The target was an ANTAR domain-containing protein from Actinokineospora: MPPAARQANTPDPRQITEDACCALVGAHTTIGADVVTAVVLQAAGELVNRARAPEEFRRLLHRRATARLAAMTGVLTPIKSG

The starting binder was an antibody Fv: VH: EVQLVQSGAEVKKPGSSVKVSCKASGGTFKIYAYSWVRQAPGQGLEWMGAIFPVNGITNYAQKFQGRVTITADESTSTAYMELSSLRSEDTAVYYCARGFDIGGSLNYWGQGTLVTVSS VL: NFMLTQPHSVSESPGKTVTISCTRSSGDIEDIYVQWYQQRPGSAPTTVIFELDFWPSGVPDRFSGSIDSSSNSASLTISGLKTEDEADYYCQSYDSSINEGIFGGGTKLTVL

Predicted starting complex, target first:
Amino acid sequence: MPPAARQANTPDPRQITEDACCALVGAHTTIGADVVTAVVLQAAGELVNRARAPEEFRRLLHRRATARLAAMTGVLTPIKSG
Amino acid sequence: EVQLVQSGAEVKKPGSSVKVSCKASGGTFKIYAYSWVRQAPGQGLEWMGAIFPVNGITNYAQKFQGRVTITADESTSTAYMELSSLRSEDTAVYYCARGFDIGGSLNYWGQGTLVTVSS
Amino acid sequence: NFMLTQPHSVSESPGKTVTISCTRSSGDIEDIYVQWYQQRPGSAPTTVIFELDFWPSGVPDRFSGSIDSSSNSASLTISGLKTEDEADYYCQSYDSSINEGIFGGGTKLTVL
């Protein structure tokens, strides 16, 4: 059985999004994992056709999702510039 | 497509209450903040308060504290604003708006609901 | 807490450029994000300038925002003015000390 051909990979938006979900679920334990996932998926959808490179997509996704998750707990905490 | 559709115009007497609804479509309802902003005739925009449906946390402008109640119903994707002890200066168009911050940017706006308070 | 102050009105001719200011009364303008809304007569407001991370669709490239630390203000700049740009414009930010949204008083733009 021949092995599948390997492709040179740049990080794809799906993998970057999954990594962000895992990281942010772990960082925001007071917010349900389904909510964190929905926030990250929404932010990824906004960015997928705007970022020029995978690292820019990753950075903007983390920043955008983190700011929004912080806002959900920020009734008693000031919202900072991001 | 994001849409925020508000309930129809109301005429109220002083001393009564009004409850305005704002039905949202597009996206996951509970990950957004829903804000209420009013505009008296010929006047500017005035922030009243907001809710995050995900946890029910509300913020109210100090001016309206004690008279305003903002609620949300995830099952119908609807936010509500109730203003009590109405007086003539509460005559205004009431807007709902959606964003990601309780007091931050308001990215989508409803069509507005005129509430007229007359004796 | 702080207020945001806007000129009551500005006017300019079609094809020209106008700038609408939004001055923070206390604290530094760099410490807040300023959003801008357009309201045409008889209509609900629409968002025309963004917090850092959001780009609403349909806003022409000729609308831009800026910050000026020396005057402690934000500005909305509209180049290539068109008659449909005639509207009221509001700046808005957030006062974290009281957890309230803060609107400027609004600026009526007339395109002559």

At the starting site, VH lay against helical target residues from Asp34 to Gln42 and from Arg68 to Met72, while VL reached Arg50, Arg64 and Ser81. Numbering is sequential along each chain, and residues without a VH or VL label are the target's. Each mutant was compared with its template, the best design up to that point. All structures and outcomes were predicted computationally, and none was measured in the laboratory.

## Mutant 1: VH 32 and 100

Swapping VH tyrosine 32 to leucine and VH phenylalanine 100 to tyrosine brought computed binding down. VH Tyr32 had hydrogen-bonded to Gln42, and VH Phe100 had rested against Gln42 and Arg68. A leucine side chain cannot make that bond, but the mutant could not be placed reliably, so the cause remained uncertain.

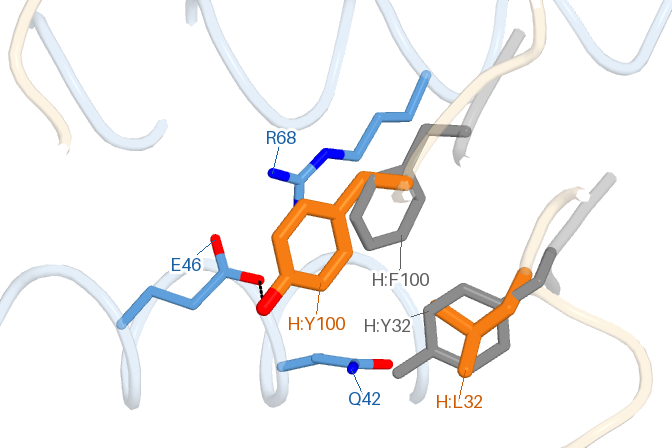
VH tyrosine 32 to leucine and phenylalanine 100 to tyrosine (old side chains gray, new orange), with target Gln42, Glu46 and Arg68 (blue). Dashes in these pictures mark polar contacts in a single prediction; the text counts only contacts that most of the models share.

## Mutant 2: VH 57 and 102

With VH isoleucine 57 to asparagine and VH isoleucine 102 to threonine, computed binding went up, and this mutant became the template. Neither isoleucine had made a lasting contact. VH Thr102 and VL Tyr94 now met Leu76, while VH Asn57 grazed Met72 and Gly74. Covering the hydrophobic Leu76 may have helped, though neither swap was tested alone.

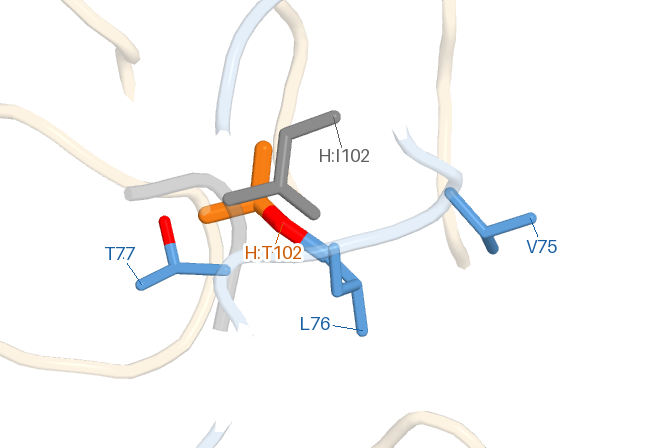
VH isoleucine 102 to threonine, with target Val75, Leu76 and Thr77.

## Mutant 3: VL 32

The mutant carrying VL isoleucine 32 to tyrosine was expected to be a much stronger binder and replaced the template. The isoleucine had not engaged the target, whereas the broad ring lay along Leu76, Thr77 and Pro78, probably steadying this loop. The binder shifted, adding hydrogen bonds from VH Asn57 to the Met72 backbone and between the backbones of VL Asp31 and target Ile79, although VH Ile31 left Met72.

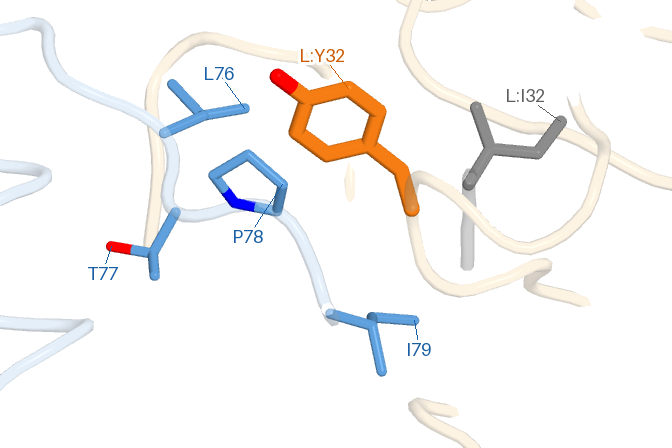
VL isoleucine 32 to tyrosine, with target Leu76 to Ile79 and the old binder overlaid on the new pose.

## Mutant 4: VL 52

Computed binding went down with VL leucine 52 to aspartate. Neither residue held a target contact. VL Phe54 lost Glu46, but VL Glu30 gained a salt bridge to Lys80 and VL Trp55 met Arg50, so the contacts gave no clear explanation.

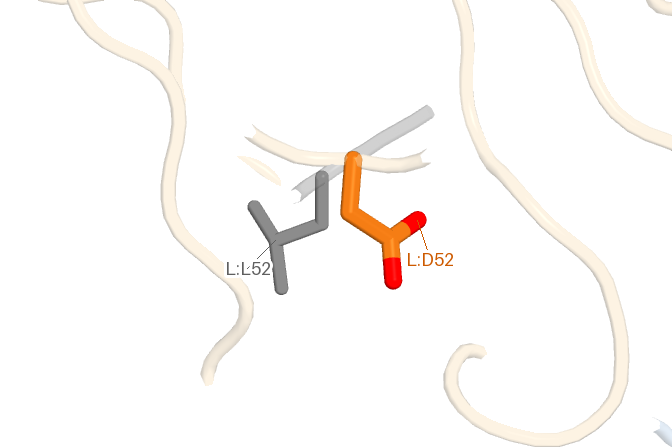
VL leucine 52 to aspartate, with no target residue near enough to draw.

## Mutant 5: VH 52 and VL 56

VH phenylalanine 52 to isoleucine, paired with VL proline 56 to leucine, was expected to give a weaker binder. The ring had covered Ala71 and Met72, but isoleucine reached only Met72, and VH Lys30 slipped off Val35. VL 56 stayed out of contact, making the lost ring the likelier cause.

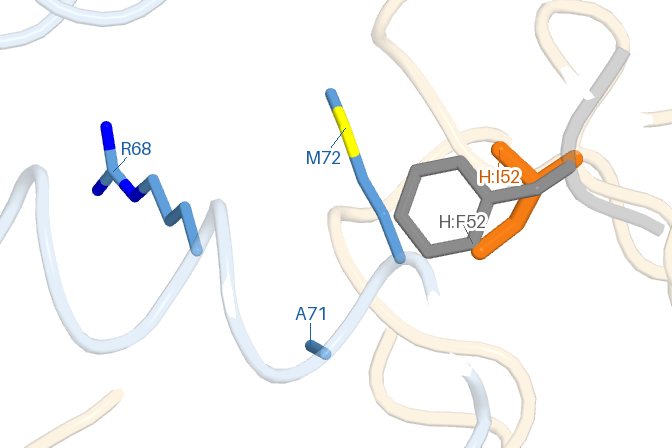
VH phenylalanine 52 to isoleucine, with target Arg68, Ala71 and Met72.

## Mutant 6: VL 53

VL aspartate 53 to lysine left computed binding about level, and the template stayed. The aspartate had formed salt bridges with Arg63 and Arg64, and its backbone had hydrogen-bonded to Arg64. Lysine kept none of these, suggesting that they added little, as is common for charge pairs exposed to water.

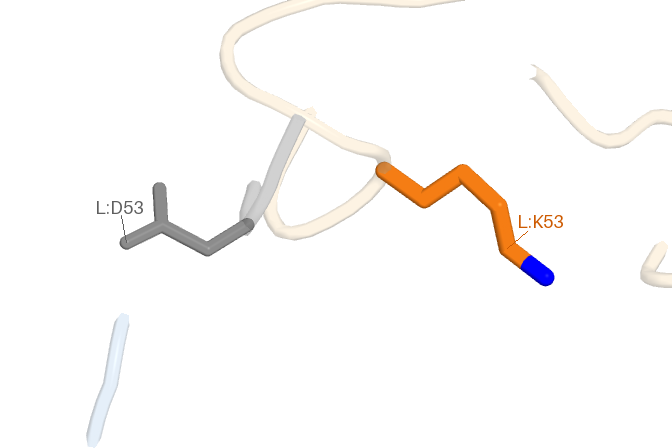
VL aspartate 53 to lysine, with the old binder overlaid on the new pose and no target residue in range.

## Mutant 7: VH 100 and 103, VL 94

Combining VH phenylalanine 100 to leucine, VH glycine 103 to proline and VL tyrosine 94 to methionine sent computed binding sharply down. VH 100 exchanged its packing against Gln42 and Arg68 for a hydrogen bond from its backbone to Arg68. The other two positions remained beside Leu76, but VH Asp101 left Leu76 and paired with Arg68. Lost aromatic surface or a loop stiffened by proline could have been responsible.

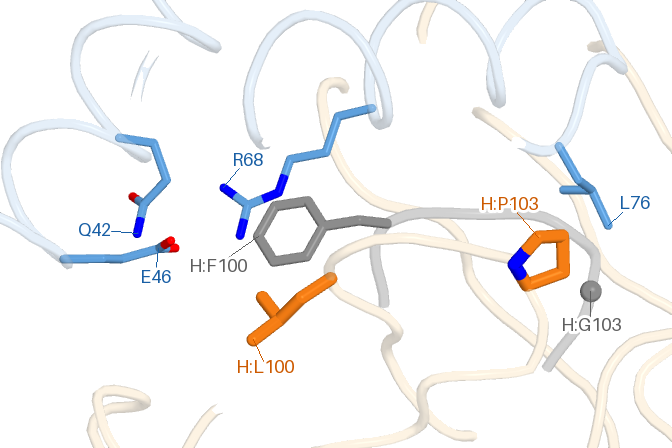
VH phenylalanine 100 to leucine and glycine 103 to proline, with target Gln42, Glu46, Arg68 and Leu76.

## Mutant 8: VL 54

The swap of VL phenylalanine 54 to arginine hardly changed computed binding and was not kept. Ring contacts with Glu46 and Arg64 gave way to a hydrogen bond from the binder's backbone to Arg50. Neighbours may have compensated, since VL Trp55 took up Glu46 and VL Glu51 paired with Arg64.

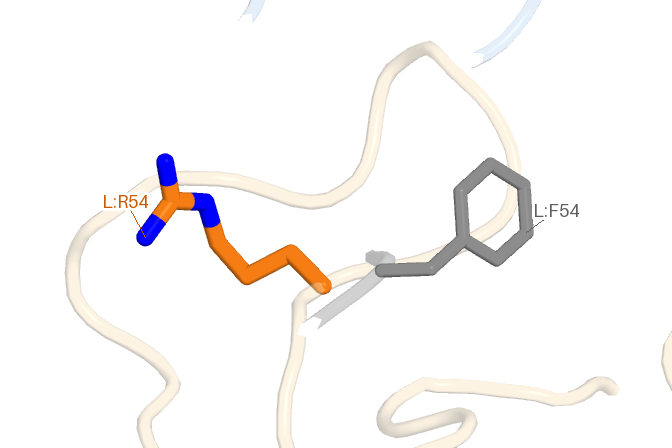
VL phenylalanine 54 to arginine, with the old binder overlaid on the new pose and no target residue in range.

## Mutant 9: VH 106, VL 31 and 56

Together, VH leucine 106 to alanine, VL aspartate 31 to isoleucine and VL proline 56 to serine raised computed binding, and all entered the template. Only VL 31 touched the target, keeping its backbone bond to Ile79. The benefit may have been indirect: VH Ile31 regained Met72, VH Tyr32 settled against Gln42, and VL Glu51 formed a salt bridge with Arg64. No single swap could be credited.

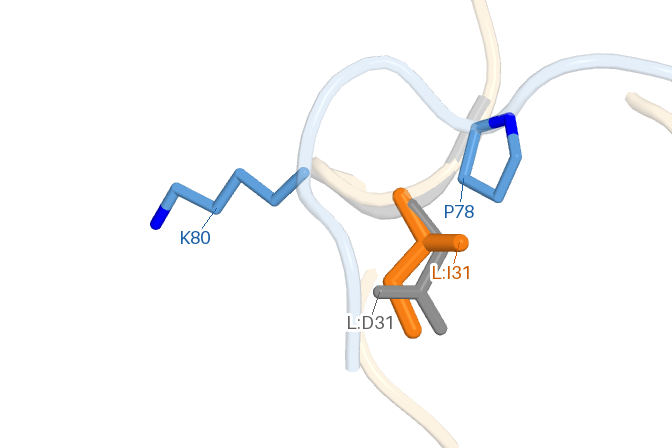
VL aspartate 31 to isoleucine, with target Pro78 and Lys80.

## Mutant 10: VH 55 and VL 51

A weaker binder was expected from VH asparagine 55 to phenylalanine with VL glutamate 51 to tryptophan. VH 55 traded a hydrogen bond to the Met72 backbone for packing against target Ile31 and Met72. VL 51 traded its Arg64 salt bridge for Ala67, Arg68, Ala71 and Leu76. The binder moved and VH contacts with Val35, Ala38 and Ala71 were lost, suggesting that the added bulk disturbed the fit.

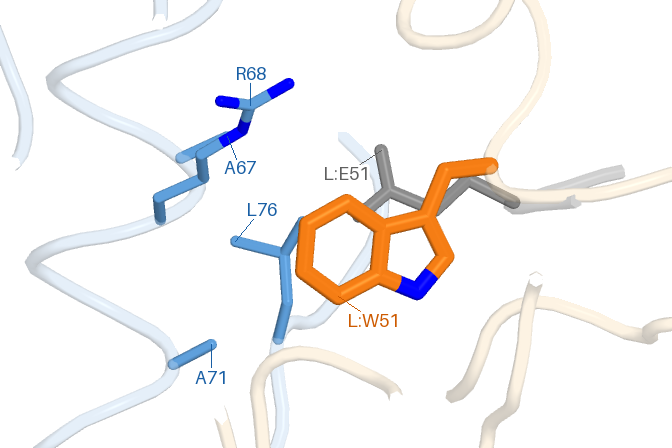
VL glutamate 51 to tryptophan, with target Ala67, Arg68, Ala71 and Leu76 and the old binder overlaid on the new pose.

## Mutant 11: VL 32 and 33

After VL tyrosine 32 to isoleucine and VL tyrosine 33 to phenylalanine, computed binding fell. VL Ile32 only brushed Pro78 and Ile79. Although VL Phe33 took over the contacts from Leu76 to Pro78, the backbone bond to Ile79 and the VL Glu51 salt bridge disappeared. A ring next door apparently could not replace the one at VL 32.

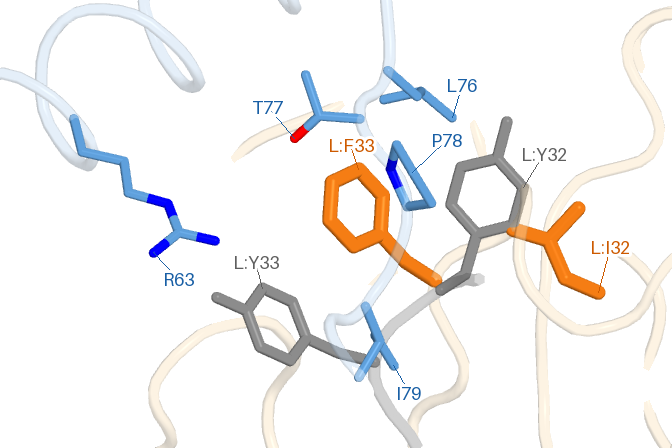
VL tyrosine 32 to isoleucine and tyrosine 33 to phenylalanine, with target Arg63 and Leu76 to Ile79.

## Mutant 12: VH 31

With VH isoleucine 31 to tyrosine, the mutant was expected to be a weaker binder. Isoleucine had fitted a hydrophobic patch of Val35, Ala38, Val39 and Met72, of which tyrosine reached just the first two. The ring was probably too large, as VH Thr28 also lost Ala38, and VH Lys30 lost Val35 and its Asp34 salt bridge.

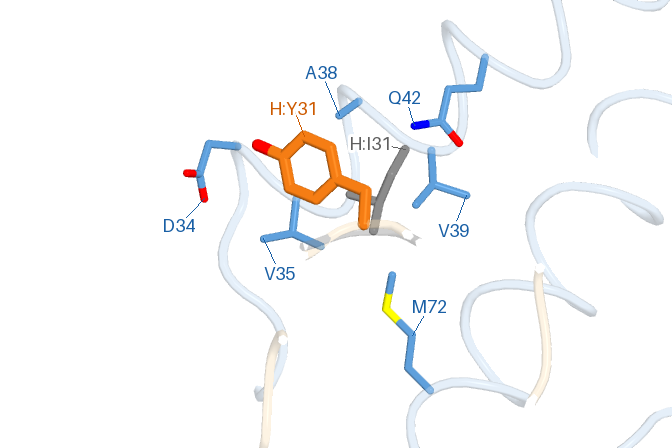
VH isoleucine 31 to tyrosine, with target Asp34, Val35, Ala38, Val39, Gln42 and Met72.

## Mutant 13: VH 101 and 102, VL 30

VH aspartate 101 to leucine, VH threonine 102 to asparagine and VL glutamate 30 to tryptophan jointly lowered computed binding. Both VH positions stayed by Leu76. VL Glu30 had formed a salt bridge with Lys80, whereas the uncharged tryptophan merely skimmed Ile79. That loss may have contributed, along with lost contacts at Gln42 and Arg64.

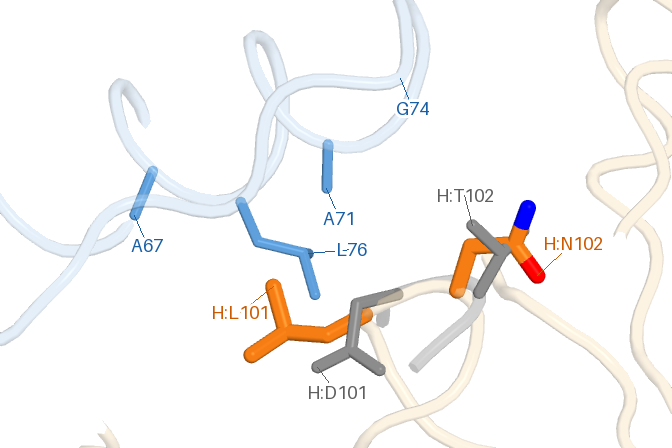
VH aspartate 101 to leucine and threonine 102 to asparagine, with target Ala67, Ala71, Gly74 and Leu76.

## Mutant 14: VL 54

With VL phenylalanine 54 to lysine, computed binding was essentially unchanged, and the template was retained. The ring had leaned on Glu46 and Arg50, while lysine scarcely reached Arg50. As with arginine, the ring seemed dispensable here.

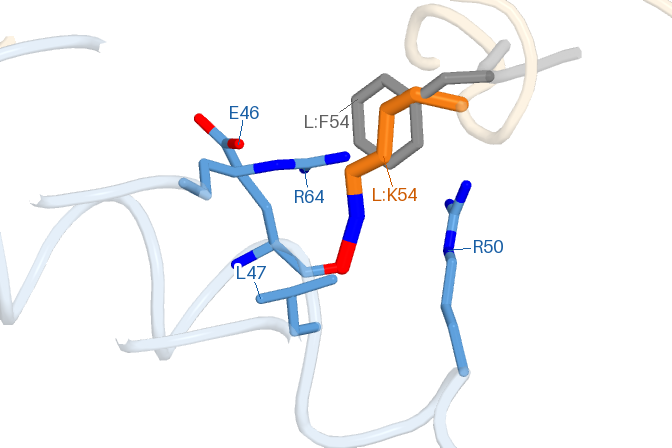
VL phenylalanine 54 to lysine, with target Glu46, Leu47, Arg50 and Arg64.

## Mutant 15: VH 52

Swapping VH phenylalanine 52 to valine took computed binding down. Like isoleucine earlier, valine kept Met72 but missed Ala71, and VH Lys30 again lost Val35. Both branched side chains appeared too short to stand in for the ring.

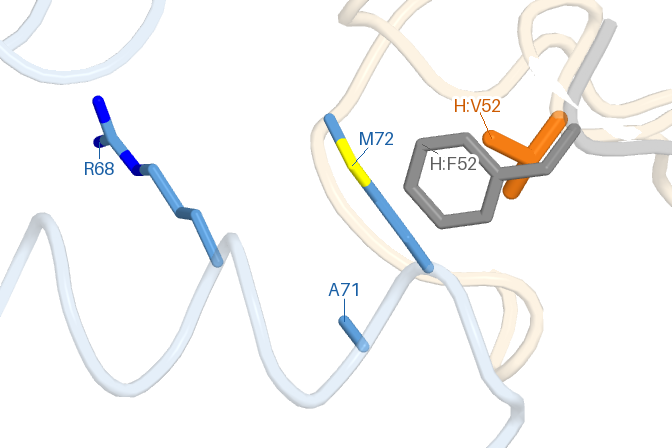
VH phenylalanine 52 to valine, with target Arg68, Ala71 and Met72.

## Overall result

Mutant 9 ranked best and was expected to be a much stronger binder than the start. It carried VH Asn57, Thr102 and Ala106, together with VL Ile31, Tyr32 and Ser56, and its interface was modelled with confidence.

Its sequence was: VH: EVQLVQSGAEVKKPGSSVKVSCKASGGTFKIYAYSWVRQAPGQGLEWMGAIFPVNGNTNYAQKFQGRVTITADESTSTAYMELSSLRSEDTAVYYCARGFDTGGSANYWGQGTLVTVSS VL: NFMLTQPHSVSESPGKTVTISCTRSSGDIEIYYVQWYQQRPGSAPTTVIFELDFWSSGVPDRFSGSIDSSSNSASLTISGLKTEDEADYYCQSYDSSINEGIFGGGTKLTVL

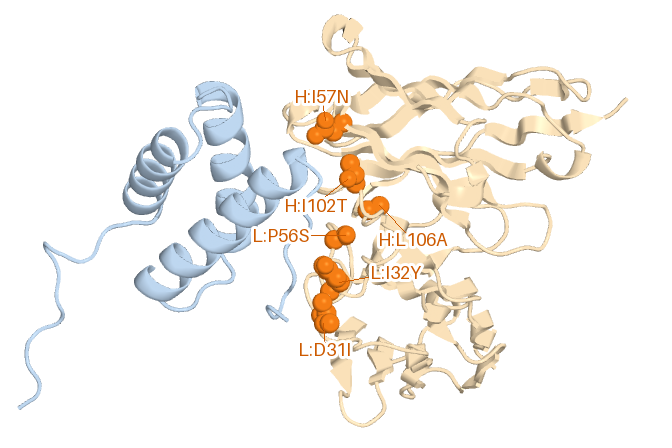
The final complex, with the target pale blue, the binder pale orange and side chains differing from the start as orange spheres.

The predictions favored a binder that held both the target's helices and its Leu76 to Lys80 loop. Single swaps gave the clearest support to tyrosine at VL 32 along that loop, a compact hydrophobic isoleucine at VH 31, and an aromatic ring at VH 52 across Ala71 and Met72. Combined swaps pointed less firmly to VH Tyr32 and VH Phe100 around Gln42, asparagines at VH 55 and 57 for the Met72 backbone, threonine at VH 102 beside Leu76, and acidic residues at VL 30 and 51 facing Lys80 and Arg64.

VL 53 and 54 tolerated positive charge without predicted gain. The models disfavored shrinking VH 52, enlarging VH 31, placing aspartate at VL 52, and replacing the polar pair of VH 55 and VL 51 with bulky rings.